Editing a minibinder against a molybdenum cofactor synthesis protein

A glutamate at the end of a helix, its acidic side chain available for hydrogen bonds, is the landmark of this site on the molybdenum cofactor synthesis domain-containing protein from Halobacteria.

Target sequence: MDETDGDADGAANTDGDGDGDGDTASPLQAESEREPASSPTANPDSPLGFAVVTVATSRSLDSDAAGEAVETVLEDAGHELATREHVGSDHDRVQSIVLRIIERDDVDVVVTAGATSVEPDDVVIEAVEPLLDKELAAFQELFTMLAYEEVGTRVVASRTLAGVAEGKPVFCLPGNADAACLGTESIVLPEARHLVTIANGHEDGTEGDDGVRDESEES

Starting binder: SMSRRLRILYDVALELFREGKLSPEHAALFEEYGLDDPAKFHAFIQDGDQEDALSLQEEVQRAYRARQ

Folding the sequences together gives this model.
């Protein structure tokens, strides 16, 4: 019978023809939402607030090269450093500082650097994993693929962790500058805004998304 | 509001305080800042002295693990 098919569909959006039967104009265009849909600020250039935590071991006594490299990469990308912390590689201390940071309203993303490998006092992954609401298992896979191009099979000892806690992406990176930069430049920066947006339940960011701040609608 | 993980920590801290099992140093923090009120506990973790907050959290987390 007639009613719905041709009529209910794309005709509402465009006047094609066939009239709403499996037309692309149909709801499937919602795929665009996957990419930009969730800009909570509607301005994709607005800064994110990052927390950067160096977890020091006896092997990293003199240098915060990884944390400094991460800071530089984030600031060059136009983001803000909400806080910068140094802690020793103690399970409870690492867990406590990360939990405290997650409670901060000015922190959107948490990055740790150091103490992720398999040495006896490497505790970051074990300390942080219990804080995550959701784990982003693909991060380690991507990191490994990218790092393999640089160091070959030595990457087997390069552990990382990524996930979301209380709507905030959390990334735990290795303690050498090259690995920390790789993770930050190649994965964290490209994906951080999207992850923040969807982790906070935000939807289509097209409102004011084009750089127009329409406050007349607000207040 | 307080995250779910922090709420678990708070519940253990409060239990330890009420049972007299917190270290004297951390029990004094509970009394001084009224940390038996969850809103004040949350504010202390957010805005309190960092070493005091971290050391309290560490004692409580250690006790939590010992209960497992």
């Amino acid at each position: 019978m007639d009613e719905t098919d041709g009529d209910a569909d794309g005709a509402a959006n465009t006047d094609g023809d066939g009239d709403g039967d499996g037309d692309t104009a149909s709801p499937l265009q919602a795929e665009s939402e996957r990419e930009p849909a969730s800009s909570p600020t509607a301005n994709p250039d607005s800064p994110l607030g990052f927390a950067v935590v160096t977890v020091a071991t006896s092997r990293s006594l003199d240098s915060d090269a990884a944390g400094e490299a991460v800071e530089t990469v984030l600031e060059d990308a136009g983001h803000e450093l909400a806080t910068r912390e140094h802690v020793g590689s103690d399970h409870d201390r690492v867990q406590s500082i990360v939990l405290r940071i997650i409670e901060r309203d000015d922190v959107d993303v948490v990055v740790t650097a150091g103490a992720t490998s398999v040495e006896p006092d490497d505790v970051v992954i074990e300390a942080v994993e219990p804080l995550l609401d959701k784990e982003l298992a693909a991060f380690q896979e991507l990191f490994t693929m990218l790092a393999y191009e640089e160091v070959g099979t030595r990457v087997v000892a390069s552990r990382t962790l990524a996930g979301v806690a209380e709507g905030k992406p959390v990334f735990c990176l290795p303690g050498n500058a090259d690995a920390a930069c790789l993770g930050t430049e190649s994965i964290v920066l490209p994906e951080a805004r999207h992850l923040v947006t969807i982790a906070n339940g935000h939807e289509d960011g097209t409102e004011g998304d084009d750089g127009v701040r329409d406050e007349s609608e607000e207040s | 509001s307080m995250s779910r993980r922090l709420r678990i920590l708070y519940d253990v801290a409060l239990e330890l305080f009420r049972e007299g099992k917190l270290s004297p140093e951390h029990a004094a923090l509970f009394e001084e800042y009224g940390l038996d009120d969850p809103a004040k506990f949350h504010a202390f973790i957010q805005d309190g002295d960092q070493e005091d907050a971290l050391s309290l959290q560490e004692e409580v987390q250690r006790a939590y693990r010992a209960r497992q």

Every structure and outcome here is computed, not measured, with effects judged by comparing predicted interfaces. The binder has 68 residues, and all higher residue numbers belong to the target. Each variant is made from, and compared with, the working design, meaning the best so far.

What happens with Gln46 to Arg in binder helix 3 and Gln50 to Glu in helix 4?

Result: Predicted binding is greatly improved, and both edits enter the working design. Arg46 trades a hydrogen bond to the backbone of target Glu103 for packing against Glu103 and Arg104. Glu50 still rests on Arg100, but a hydrogen bond to Glu85 gives way to a close pairing of negative charges. These contacts do not readily explain the gain.

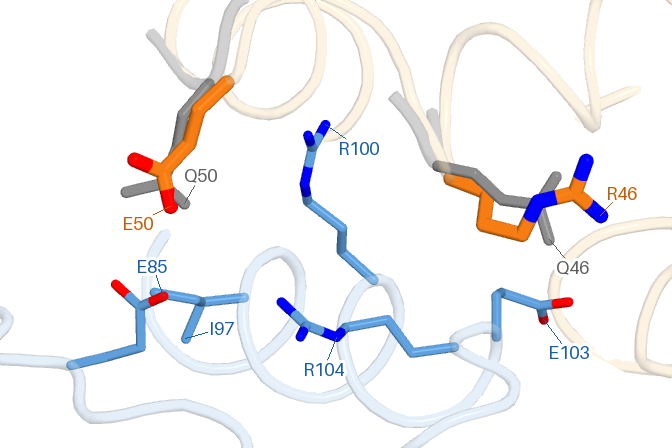
Gln46 to Arg and Gln50 to Glu near Glu85, Arg100, Glu103 and Arg104, with old side chains gray, new ones orange and target residues blue. Dashes in these pictures mark polar contacts in a single prediction; a bond that most other predictions lack is treated as absent in the text.

What about Glu50 to Tyr and Glu51 to Tyr, in helix 4?

Result: Computed binding goes down sharply. Tyr50 hydrogen bonds to target Glu85 but leaves Arg100, while Tyr51 gives up the salt bridge to Arg93. Losing that charge pair may outweigh the relief of repulsion.

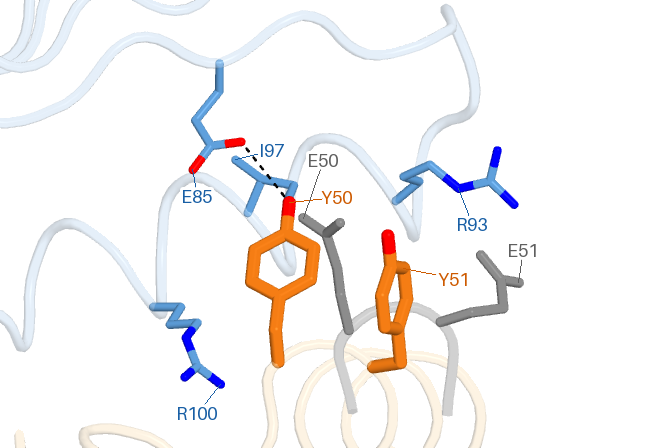
Glu50 to Tyr and Glu51 to Tyr, with target Glu85, Arg93 and Arg100.

How do His42 to Asn in helix 3, Glu51 to Lys and Gln61 to Arg in helix 4 fare?

Result: They are predicted to be very damaging. The binder cannot be placed reliably, so its new contacts are unknown. Lys51 puts a positive charge where an acid paired with target Arg93, one plausible cause.

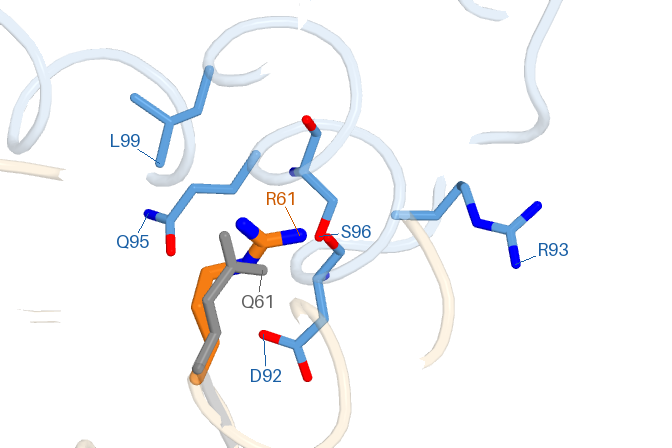
Gln61 to Arg, overlaid on the earlier pose near target Asp92, Gln95 and Ser96.

What follows from Ile45 to Leu in helix 3 and Glu58 to Asp in helix 4?

Result: Predicted binding is much reduced. Leu45 keeps the backbone hydrogen bond to target Arg100. The shorter Asp58 keeps the Arg93 salt bridge and bonds to Ser96, but leaves Asp92. Binder Ser3, Arg4 and Gln57 lose hydrogen bonds, suggesting that even conservative edits can disturb distant contacts.

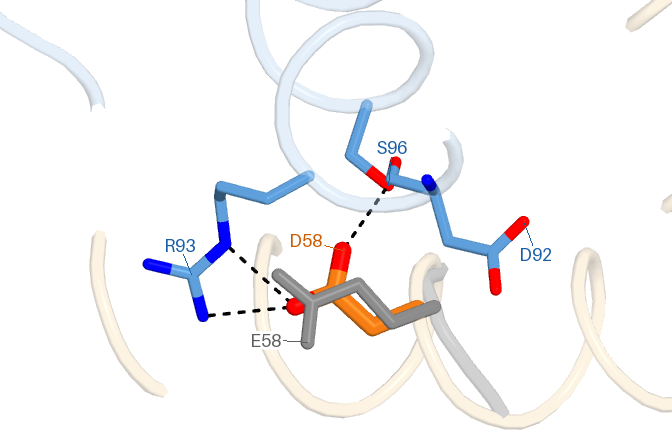
Glu58 to Asp, with target Asp92, Arg93 and Ser96.

What do Arg4 to Tyr in helix 1, Ile45 to Gln and Glu50 to Tyr do?

Result: They are predicted to weaken binding greatly. Gln45 keeps its backbone bond and Tyr50 bonds to target Glu85, but neutral Tyr4 cannot keep the salt bridge to Asp133, which may contribute.

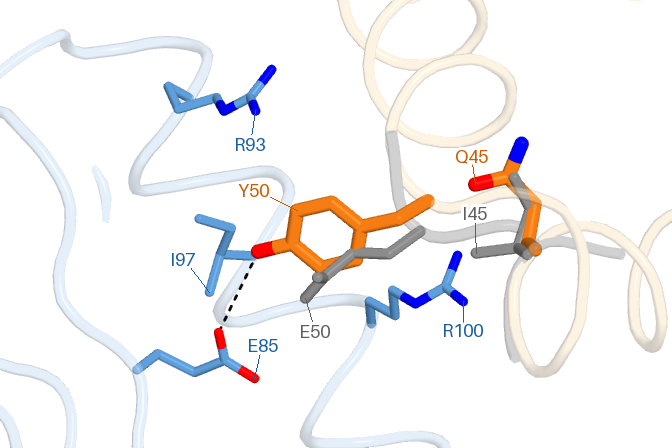
Glu50 to Tyr and Ile45 to Gln, with target Glu85, Ile97 and Arg100.

What about Leu6 to Lys and Leu9 to Val in helix 1, with Arg46 to Tyr?

Result: Computed binding falls steeply, and no dependable pose emerges. In the working design, Leu6 and Arg46 lie against target Glu103 and Leu9 grazes Leu99, so the edits may spoil this packing.

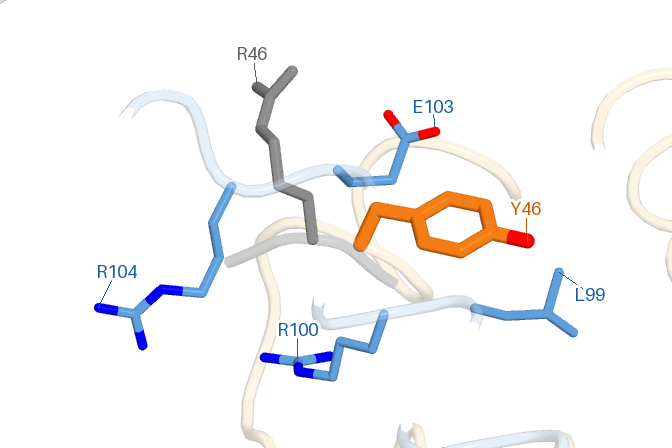
Arg46 to Tyr, with target Glu103 and Arg104.

How do Leu54 to Ile and Gln57 to Tyr, in helix 4, fare?

Result: The pair is predicted to be highly damaging. Leu54 spans target Arg93, Ser96, Ile97 and Arg100, whereas isoleucine, which branches nearer the backbone, touches only Ile97. Tyr57 reaches Leu99 but drops the hydrogen bond to Ser96. Binder Arg4 also loses its salt bridge.

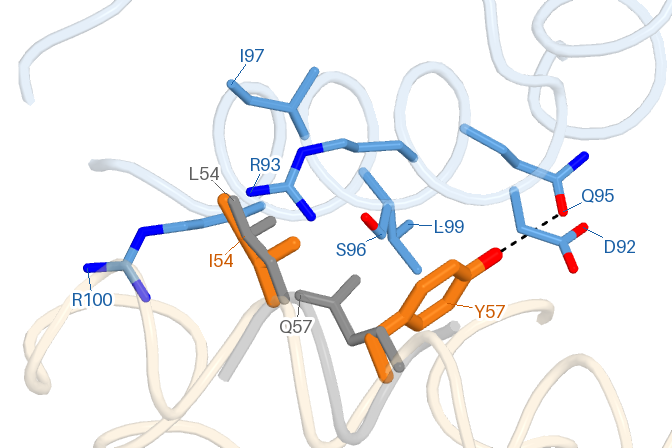
Leu54 to Ile and Gln57 to Tyr, with target Ser96, Ile97 and Leu99.

What comes of Leu54 to Met and Arg62 to Glu, in the same helix?

Result: Predicted binding drops a long way. Met54 loses touch with target Arg100, and Glu62 removes a salt bridge to Asp92. An acid facing another acid is probably part of the cost.

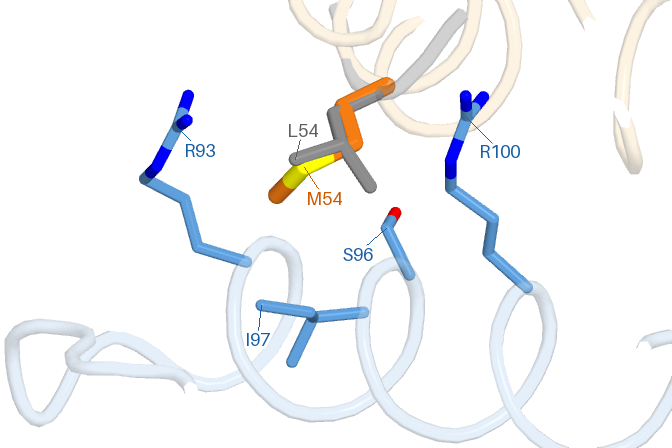
Leu54 to Met, with target Arg93, Ser96, Ile97 and Arg100.

What happens with Ser3 to His in the opening loop, Glu50 to Trp and Gln61 to Tyr?

Result: Computed binding goes far down, with the binder's position left uncertain. Ser3 ordinarily hydrogen bonds to target Glu103, and Gln61 to Asp92 and Ser96. Bulky rings may not fit these polar contacts.

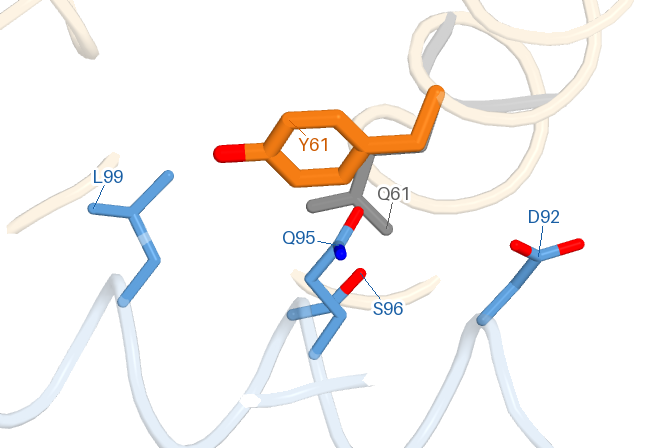
Gln61 to Tyr, overlaid on the earlier pose near target Asp92, Gln95 and Ser96.

What about Gln57 to Tyr and Gln61 to Lys?

Result: These are predicted to weaken binding severely, and the modelled pose is unreliable. Both glutamines donate hydrogen bonds to the target helix's backbone, an arrangement their replacements may not reproduce.

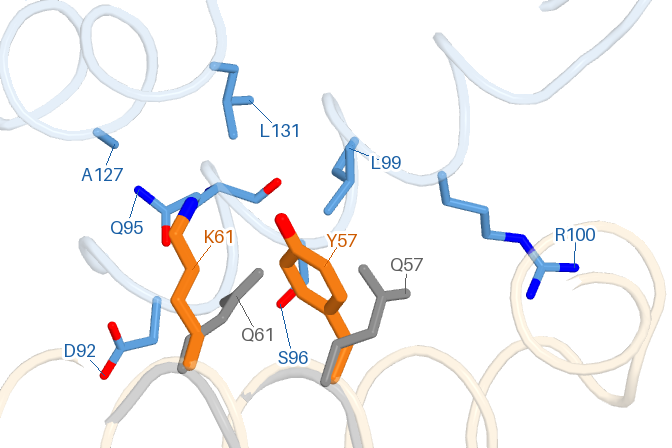
Gln57 to Tyr and Gln61 to Lys, overlaid on the earlier pose near target Asp92, Ser96 and Leu99.

What do Ser3 to His, Ile45 to Glu and Glu51 to Asp do?

Result: Predicted binding is greatly reduced. The original residues engage target Glu103, Arg100 and Arg93, respectively, but without a trustworthy pose the cause stays open.

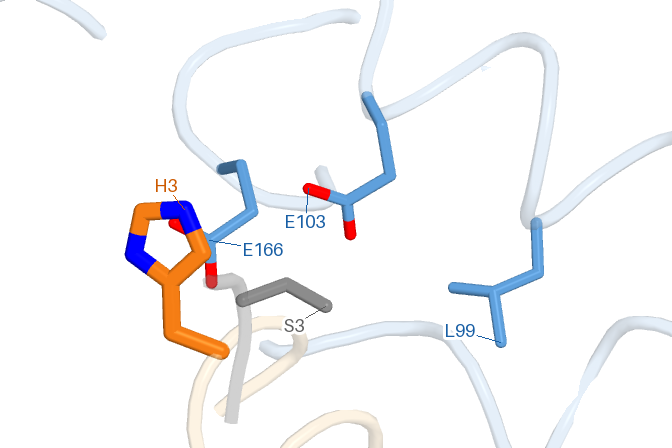
Ser3 to His, overlaid on the earlier pose near target Glu103 and Glu166.

How do Met2 to Ile in the opening loop, with Leu54 to Asp and Arg65 to Lys in helix 4, fare?

Result: They are predicted to be very damaging, and no clear placement is found. Asp54 would put a charge where leucine covers nonpolar target Ile97. Lys65 may also fail to match arginine's bonds to His91 and Asp92.

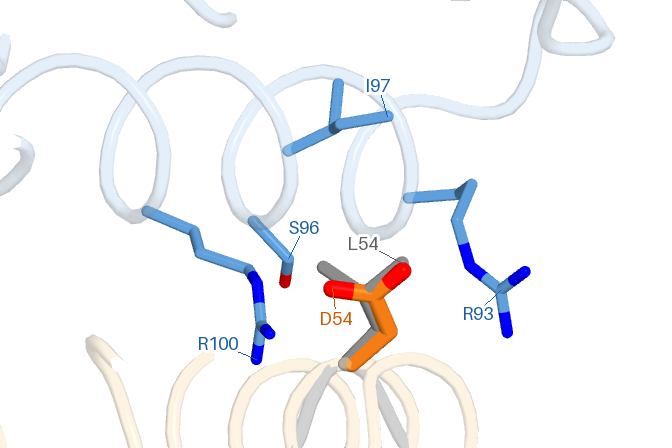
Leu54 to Asp, overlaid on the earlier pose near target Arg93, Ile97 and Arg100.

What follows from Arg5 to Tyr and Asp11 to Glu in helix 1, with His42 to Arg?

Result: The set is predicted to strengthen binding, and all three edits join the working design. Tyr5 keeps the hydrogen bond to target Gln95 and extends its packing from Leu99 and Leu131 to Gln95 and Pro130. Where His42 hydrogen bonded to Glu103, Arg42 forms salt bridges with Glu103 and Asp105. Position 11 has no lasting contact either way. Binder Leu6 and Leu9 settle onto Leu99, although Arg62 loses its salt bridge. A ring on a nonpolar patch and a base beside acids are both plausible gains, but neither is tested alone.

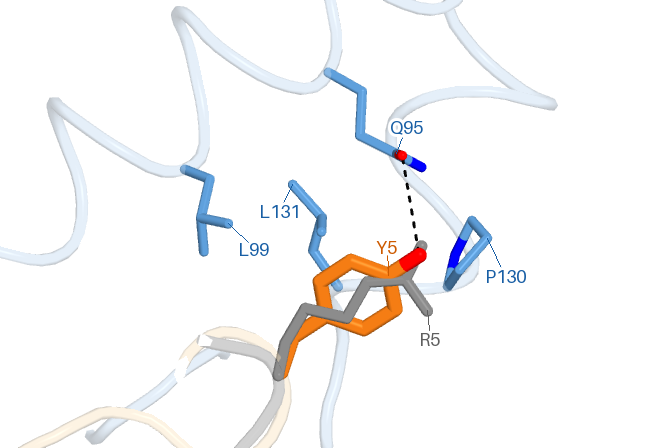
Arg5 to Tyr, with target Gln95, Leu99, Pro130 and Leu131.

What about Arg4 to Lys, with Ala53 to Trp and Gln61 to Glu in helix 4?

Result: Computed binding goes down. The binder shifts, and Trp53 reaches target Leu99. Lys4 holds Asp133 by a backbone hydrogen bond instead of a salt bridge, and Glu61 loses the backbone bonds to Asp92 and Ser96, probably because a carboxylate cannot donate them.

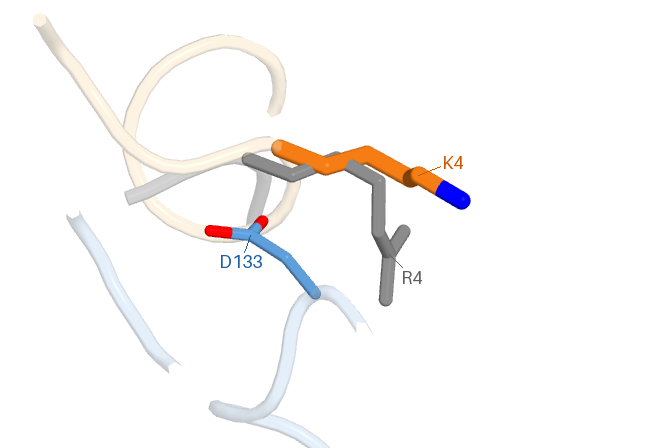
Arg4 to Lys beside target Asp133, with the old binder overlaid on the new pose.

What comes of Asp47 to Glu in helix 3 and Gln61 to Tyr?

Result: Predicted binding is much reduced, and the pose cannot be trusted. Asp47 only brushes target Arg100, so losing the hydrogen bonds of Gln61 seems the likelier cause, though this is unproven.

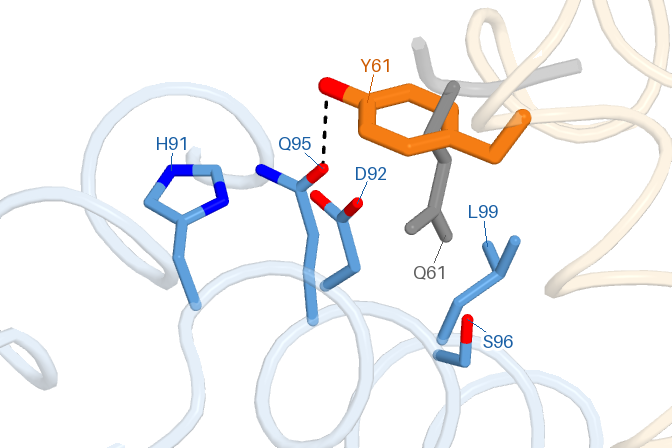
Gln61 to Tyr, with target Asp92, Gln95 and Ser96.

What do Ser1 to Asn, at the binder's tip, and Arg65 to Tyr do?

Result: Computed binding falls sharply. Position 1 stays peripheral. Tyr65 still lies against target His91 and bonds to Gln95, but this apparently does not replace the His91 hydrogen bond and Asp92 salt bridge.

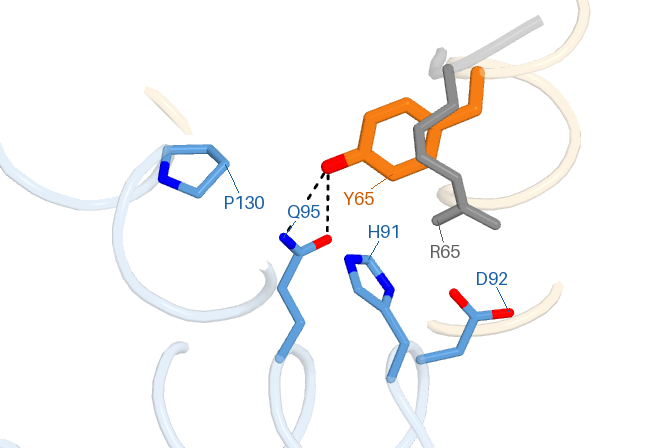
Arg65 to Tyr, with target His91, Asp92 and Gln95.

How do Leu9 to Lys and Glu58 to Tyr fare?

Result: They are predicted to weaken binding greatly. Charged Lys9 largely withdraws from nonpolar target Leu99. Tyr58 stays against Asp92 and Arg93 but loses the hydrogen bond to Ser96, and binder Gln61 and Arg65 lose contacts too.

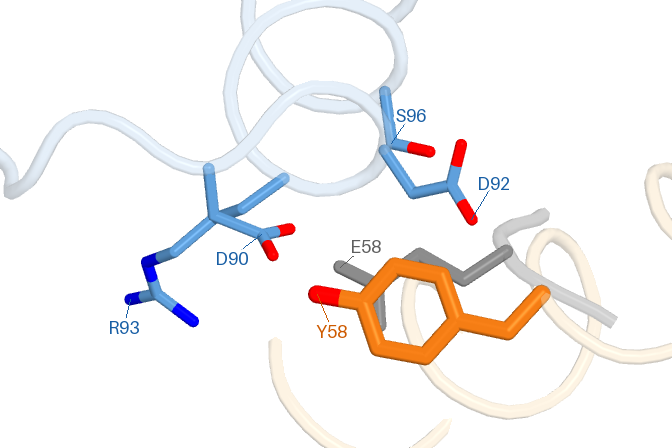
Glu58 to Tyr, with target Asp92, Arg93 and Ser96.

The best design overall carries Arg5 to Tyr, Asp11 to Glu, His42 to Arg, Gln46 to Arg and Gln50 to Glu. Its predicted binding is greatly improved over the start, and its interface is modelled with confidence.

Final binder: SMSRYLRILYEVALELFREGKLSPEHAALFEEYGLDDPAKFRAFIRDGDEEDALSLQEEVQRAYRARQ

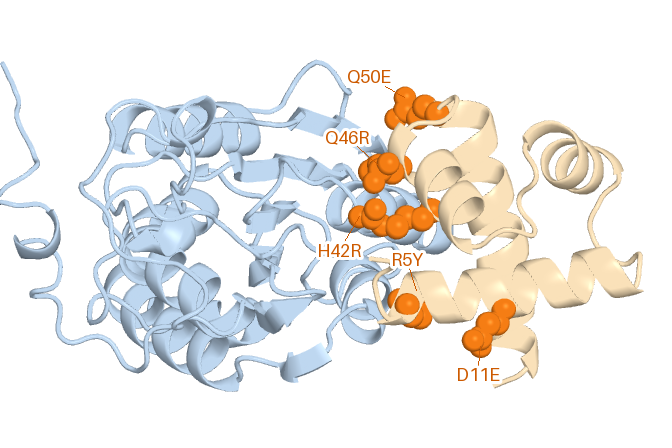
The final complex, with the target pale blue, the binder pale orange and side chains that differ from the start as orange spheres.

Because edits always come in groups, the needs of single positions are inferences. The predictions favor an aromatic ring at binder position 5, on the target's Leu99, Pro130 and Leu131 patch, with leucines at 6 and 9 against Leu99. Around target Glu103 they favor a small polar Ser3 and arginines at 42 and 46. Arginines at 4 and 65 pair with target Asp133 and Asp92. Along the target helix, they favor Leu54 for packing, glutamines at 57 and 61 as hydrogen bond donors, and glutamates at 50, 51 and 58. They disfavor variants that put rings along the binding face of helix 4, charge the interface leucines, replace Gln61 or remove the arginines at 4 and 65.